Target, a predicted SPP1 family phage head-tail adaptor from Bacillota: MRYNKIIHLISTTITQDEWGNEIETRTERKVFANENSIGSSEYYNAASQGLRPEVKFEIRSVEYDGEKEIKFDGTIYNIIRSQKMGARTILTCERVNGDV

Starting nanobody: QVQLVESGGGLVQPRGSLRLSCAASGFTGSINVMSWYRQAPGKEREMVSTIYTDDGETNYSDSVKGRFTISRDNAKNTVYLHMNSLKPEDTAVYYCNALWRRRTPWGQGTQVTVSS

This is the structural model for those sequences.
């Protein structure tokens, strides 16, 4: 119950310009989160070796609106599963190739 | 047209206290989440504190935990940030933000300056 991590929920919006071209806009929203499973230092060590380890975050369910990606500590992750448990939602995330 | 208006900012001495207010108007239905952010010159806007309107649960960034308290007036659409033990590092523009109907409106901000 220590929501002391901050993750960015990444939302993609597609609109059209006056020429009918699709414009993809990505927005980020910061959310307090609790990191589950592997400790940060152990997880960081594995990630530094090019592995894509699974990480889980717990957030308040009202914050989640079906986003497909998060950013945490400068790294982009795909949300591969979301599990609502009442007022809490567990996001299971897998690292993407984030060279930026 | 929804509006968030921050107030209560000012100049304060170190170890002093301030109370910020964020008055919400024009919102229909429930506001899911209300938050305080701050932005110091040359830095990114950072999350300070959040209050959830369904059960009143609160969260704080590590930099303010134990010094700041977020609260809501149940009879008003107003959220407060009670800031104690202020440090020069708390100097920033403080913004109110809401999550409402998949929208995240912002206030215009209120300046807090802690003199060294």
């Amino acid at each position: 119950m220590r929501y002391n991590k901050i993750i960015h929920l990444i939302s993609t919006t597609i609109t059209q310009d006056e020429w009918g071209n699709e414009i993809e806009t990505r927005t980020e929203r910061k959310v307090f989160a609790n990191e589950n499973s592997i400790g940060s230092s152990e997880y960081y060590n594995a990630a530094s070796q090019g592995l894509r380890p699974e990480v889980k975050f717990e957030i308040r369910s009202v914050e989640y609106d079906g986003e497909k990606e998060i950013k945490f500590d400068g790294t982009i992750y795909n949300i591969i599963r979301s599990q609502k448990m009442g007022a809490r939602t567990i996001l299971t995330c897998e690292r993407v190739n984030g060279d930026v | 047209q929804v509006q968030l208006v921050e107030s209560g900012g000012g100049l304060v001495q170190p170890r002093g206290s301030l109370r910020l207010s964020c008055a919400a108007s024009g919102f229909t239905g429930s506001i899911n989440v209300m938050s305080w952010y701050r932005q110091a010159p040359g830095k990114e806007r950072e999350m300070v504190s959040t209050i959830y309107t369904d059960d009143g649960e609160t969260n704080y960034s590590d930099s303010v935990k134990g010094r700041f308290t977020i609260s809501r007036d149940n009879a008003k659409n107003t959220v407060y940030l009670h800031m104690n033990s202020l440090k020069p590092e708390d100097t920033a523009v403080y913004y109110c933000n809401a999550l409402w109907r998949r929208r995240t409106p912002w206030g215009q901000g209120t300046q807090v300056t802690v003199s060294s």

The site spans a strand surface (target I6, R29 to F32, R60 and R88), helical V62 and E63, and loop residues R2, Y3, N4 and D65. The nanobody meets it mainly through CDR2, with help from CDR1, CDR3 and the framework, where M47 lies against target K30, V31 and F32. Numbering is sequential along each chain, with no antibody scheme, and every mutation is in the binder. All structures here are models, and the binding outcomes are predicted from them rather than measured.

The first mutant combines D55N and N59L in CDR2. D55 forms a salt bridge with target R60, while N59 rests on target Y3 and F32. Predicted affinity falls sharply, and no reliable pose emerges. Losing the charge at 55 or the polar amide at 59 could be responsible.

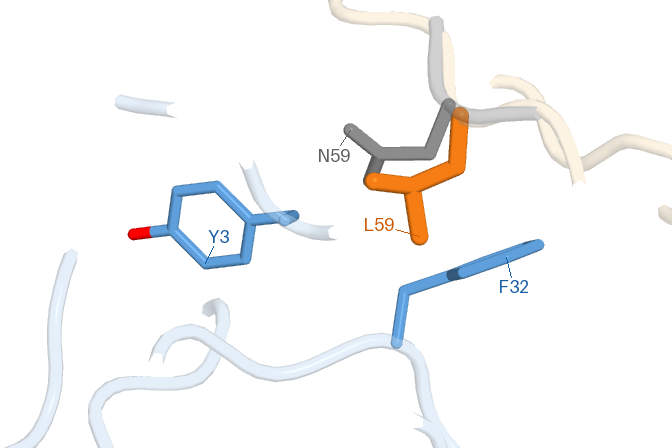
N59L overlaid on the earlier pose near target Y3 and F32, with the old side chain gray, the new one orange and target residues blue. Throughout, dashed lines are the polar contacts of just the one model drawn; some don't hold up in repeat predictions, and the text doesn't count them.

D55G with N59Y changes the same two contacts. This mutant scores far below the starting design, again without a trustworthy pose. Tyrosine might seem a natural partner for two aromatic rings, but any benefit could be hidden by glycine giving up the salt bridge.

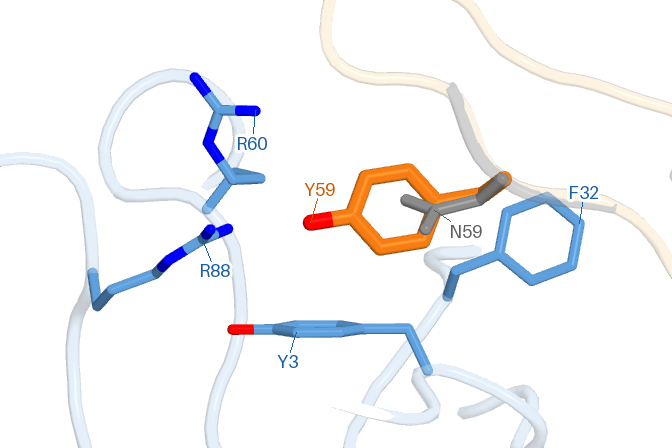
N59Y overlaid on the earlier pose, with target Y3, F32, R60 and R88.

Next come N32K in CDR1, where asparagine grazes target V62, and R102K in CDR3, where arginine packs and pairs with target D65. The mutant is superior by the score and becomes the current lead. K32 packs on V62, K102 stays against D65 without a salt bridge in this model, and binder M47 also reaches target I6. Lysine's long hydrocarbon stem may suit the valine, though neither mutation is tested alone.

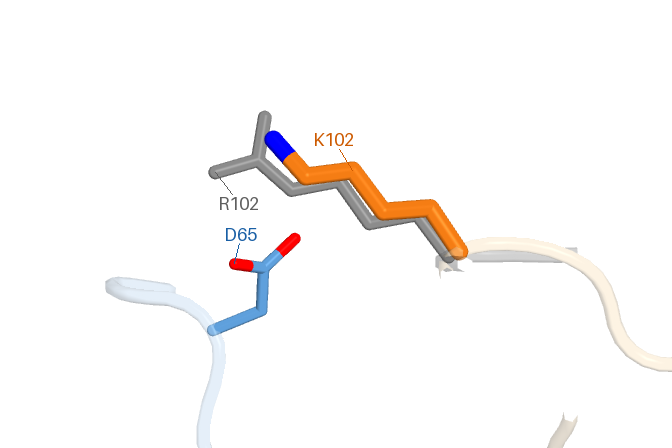
R102K beside target D65.

Y52F and D55T both sit in CDR2. Y52 lies across target R60, V62 and E63 and hydrogen-bonds to E63, and D55 pairs with R60. By the model, this mutant is much less likely to bind, and its placement is uncertain. The ring survives, so the missing hydroxyl and the missing charge are the natural suspects.

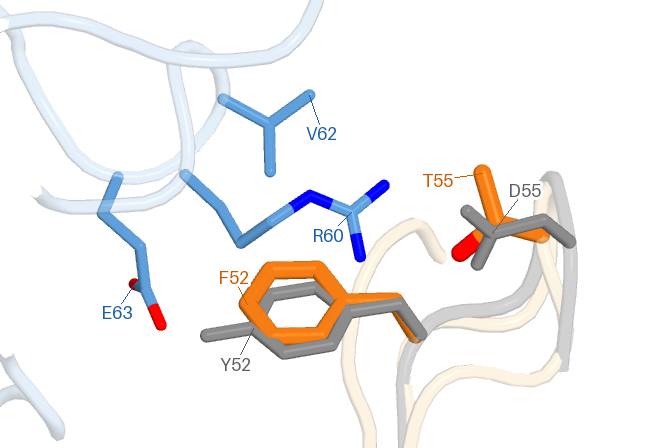
Y52F and D55T overlaid on the earlier pose, with target R60, V62 and E63.

Y52L with N59T alters that tyrosine and the asparagine on target Y3 and F32. The pair is predicted to weaken binding greatly, leaving no dependable pose. Leucine offers neither a flat ring nor a hydrogen bond, and threonine has less reach than asparagine.

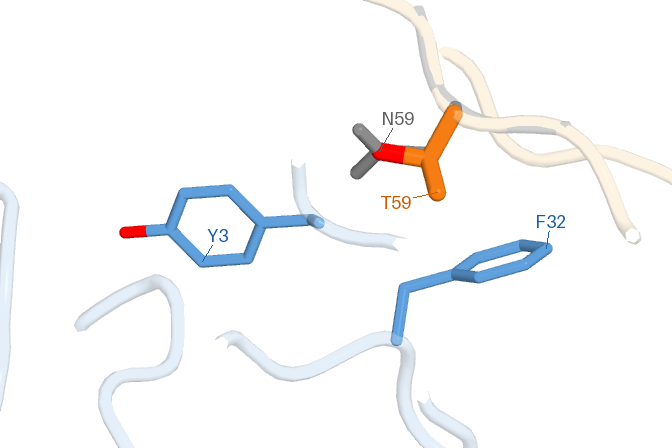
N59T overlaid on the earlier pose near target Y3 and F32.

Y52W is then paired with K102H, which replaces the lysine against target D65. The mutant is far inferior by the score and cannot be placed with confidence. Tryptophan may fit the tyrosine's space poorly, while the shorter, mostly neutral histidine is a weaker partner for an aspartate.

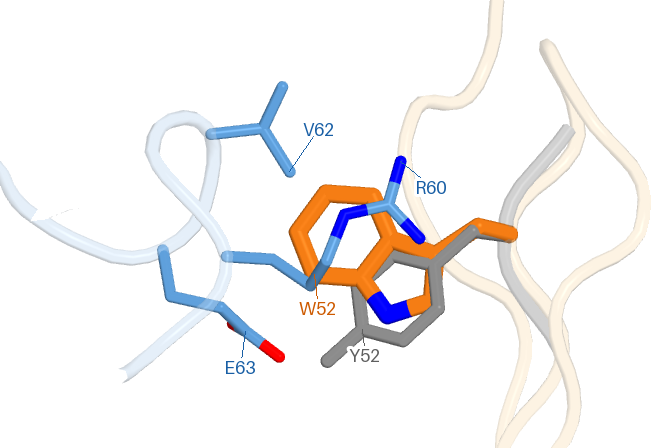
Y52W overlaid on the earlier pose, with target R60, V62 and E63.

D55W and L99R change an R60 partner and a CDR3 leucine that only brushes target R29, V62 and E63. Predicted affinity drops steeply. W55 packs on target A87, and R99 bridges to target E63 and D65 but presses against the like-charged R29. Binder V33 gains contact with target V62 and binder N59 hydrogen-bonds to R60, yet D54 loses its R60 salt bridge as well. The new contacts apparently cannot make up for two lost pairings and the possible repulsion.

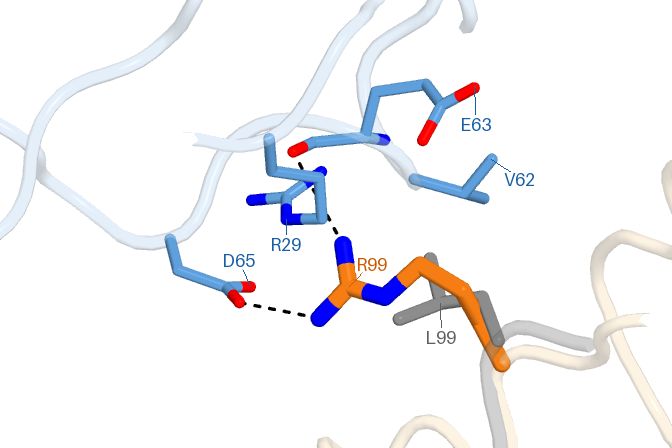
L99R among target R29, V62, E63 and D65.

Y52K comes with T104V, at a CDR3 threonine that hardly meets target R29. This scores far below the current lead and yields no credible pose. Lysine could in principle pair with target E63, but it gives up the ring and brings positive charge toward target R60.

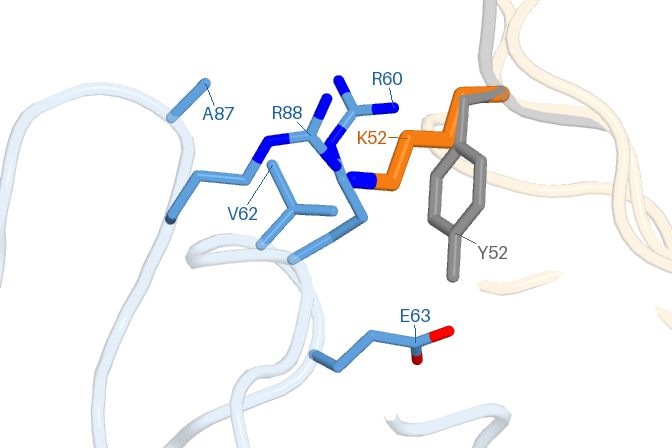
Y52K overlaid on the earlier pose, with target R60, V62, E63, A87 and R88.

T50Q and D54Q replace a CDR2 threonine on target F32 and another aspartate paired with target R60. They are predicted to weaken binding. Q50 still packs on F32, but Q54 makes no lasting contact, and binder N59 comes away from target Y3. The lost salt bridge is a plausible cause.

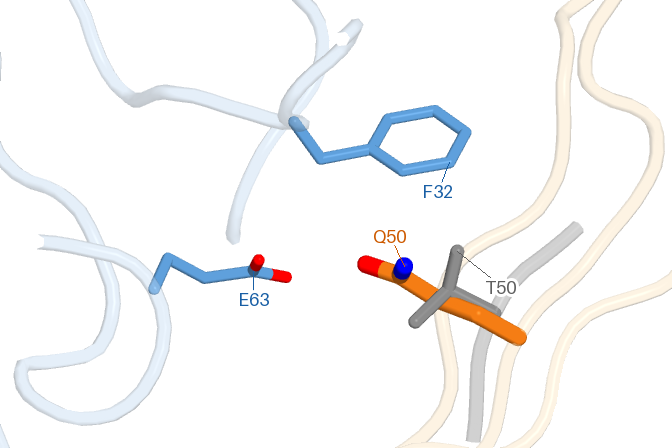
T50Q near target F32 and E63.

V33T changes a CDR1 valine now only skimming target V62 and E63, and T50R changes the threonine on F32. Predicted affinity rises, so both join K32 and K102 in the current lead. T33 remains peripheral. R50 keeps the F32 contact, packs and forms a salt bridge with target E63, and hydrogen-bonds to the backbone of target K30, despite lying near the positive R29. Arginine's reach and multiple hydrogen-bond donors probably explain the gain, although T33 could contribute.

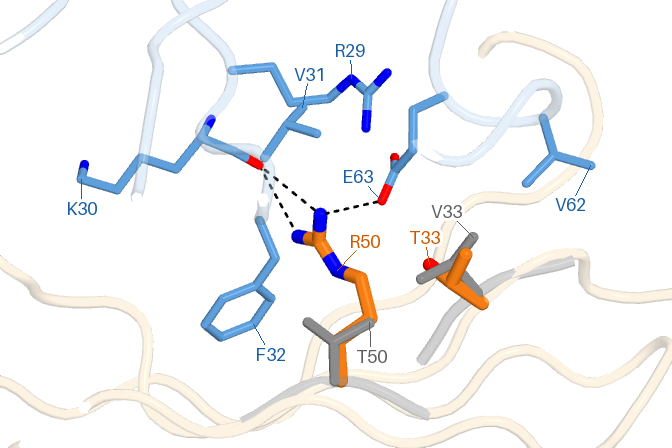
T50R and V33T, with target R29, K30, V31, F32, V62 and E63.

K32I and L99H replace the lysine on target V62 and the leucine at the edge of target R29, V62 and E63. The mutant is less likely to bind, by the model. I32 still covers V62, H99 packs on R29, and binder D62 gains a hydrogen bond to target N4. Binder R50 is no longer close to R29 and stops packing on E63. That shift may matter, but the contacts give no clear explanation.

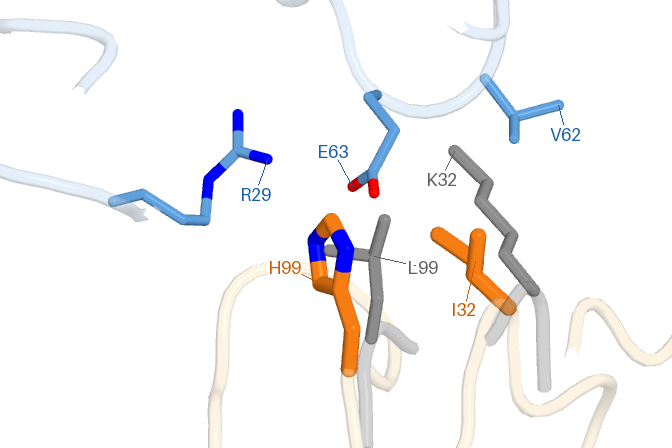
L99H and K32I, with target R29, V62 and E63.

K32T with Y52R changes two residues that both touch target V62. The result is greatly inferior by the score, with no convincing pose. Like lysine, arginine at 52 would put positive charge near target R60, and threonine may reach V62 less well.

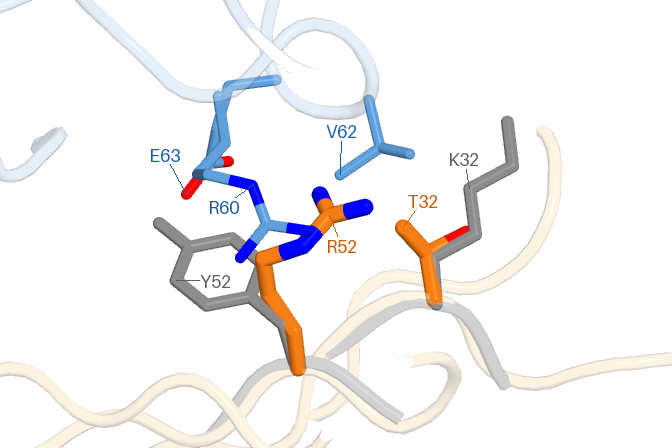
Y52R and K32T overlaid on the earlier pose, with target R60, V62 and E63.

Y52W returns alongside E57Y. The CDR2 glutamate packs on target R60 and forms salt bridges with both R60 and R88. Predicted affinity falls a long way, and the pose is unresolved. A neutral ring cannot replace those charge pairs, and tryptophan may again be a poor fit at 52.

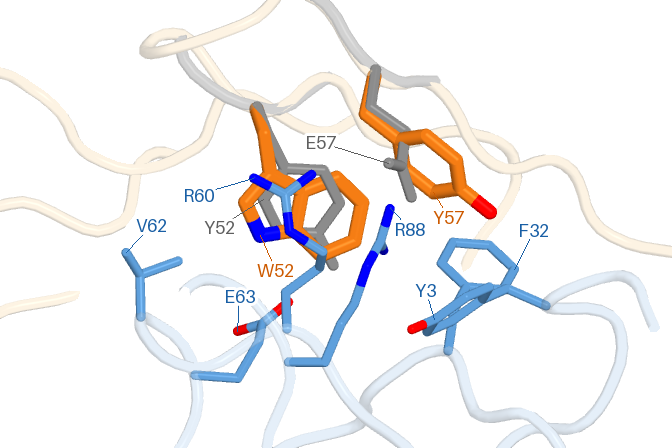
E57Y and Y52W overlaid on the earlier pose, with target Y3, F32, R60, V62, E63 and R88.

R50T reverts the arginine that spans target K30, F32 and E63, while W100P changes a CDR3 residue with no stable target contact. The mutant scores well below the current lead, by a large margin. T50 retains only F32, and P100 makes no lasting contact either. This supports a role for R50, but proline could also distort CDR3.

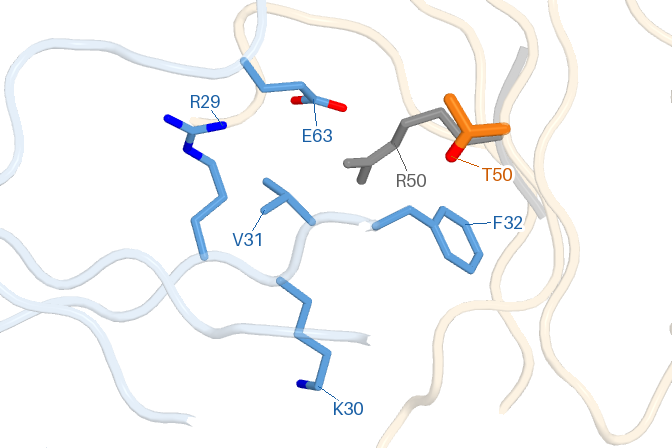
R50T, with target R29, K30, V31, F32 and E63.

R50K and D54F alter that same arginine and the aspartate paired with target R60. They are predicted to weaken binding severely, and no reliable pose is found. Lysine keeps the charge but may not serve the K30 backbone and E63 at once, while phenylalanine cannot form a salt bridge.

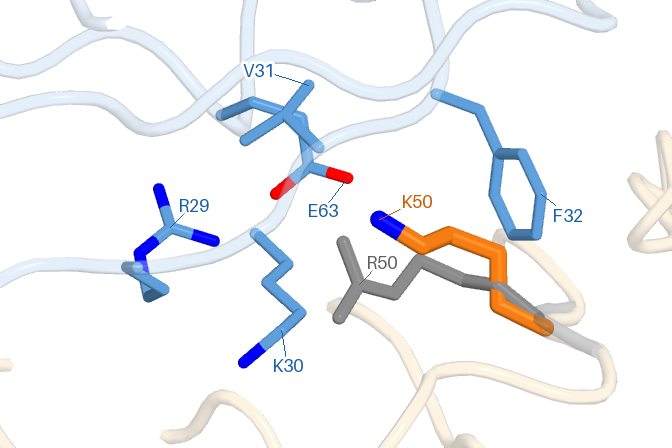
R50K overlaid on the earlier pose, with target R29, K30, V31, F32 and E63.

L99V and K102P change the lightly contacting leucine and the lysine, which in the current lead both packs and forms a salt bridge with target D65. By the model, binding becomes far less likely. Neither new residue holds a target contact, although binder R101 takes over the D65 pairing and R50 is no longer near target R29. Proline may reshape the loop in a way that a substitute salt bridge cannot offset.

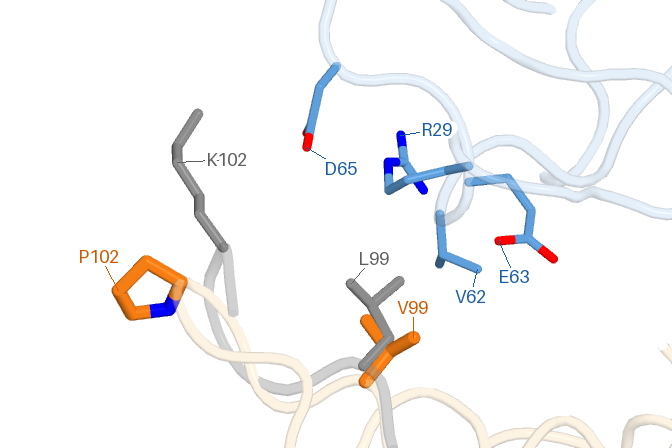
L99V and K102P, with target R29, V62, E63 and D65.

The best design overall carries N32K, V33T, T50R and R102K. It scores far above the start, with moderate confidence in its predicted interface.

Final sequence: QVQLVESGGGLVQPRGSLRLSCAASGFTGSIKTMSWYRQAPGKEREMVSRIYTDDGETNYSDSVKGRFTISRDNAKNTVYLHMNSLKPEDTAVYYCNALWRKRTPWGQGTQVTVSS

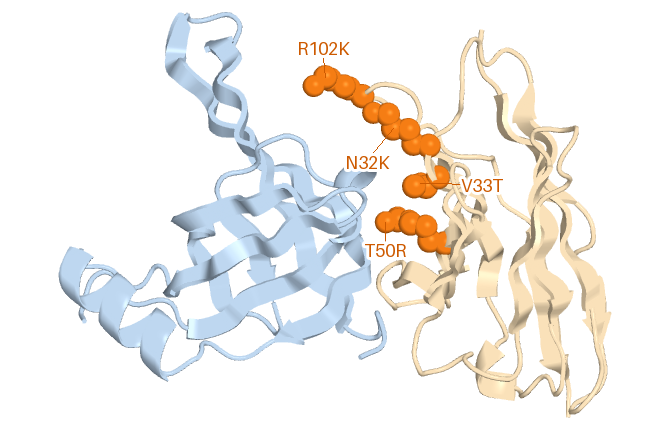
The final complex, with the target pale blue, the binder pale orange and side chains that differ from the start as orange spheres.

The predictions favor a binder that matches this target's separate charged patches. Keep acidic D54, D55 and E57 around target R60, with E57 also reaching R88. Keep tyrosine at 52, where it covers target R60, V62 and E63 and donates a hydrogen bond. Arginine at 50 suits the stretch from the target's K30 backbone across F32 to E63, while lysines at 32 and 102 serve target V62 and D65. M47 and N59 complete the packing around target F32.

The predictions disfavor removing any of the CDR2 acids, replacing Y52, putting arginine or histidine at 99 beside target R29, and introducing proline at 100 or 102. Every mutant carries two mutations, so these preferences are inferences, best supported at 52 and 55, where many different replacements all accompany large predicted losses.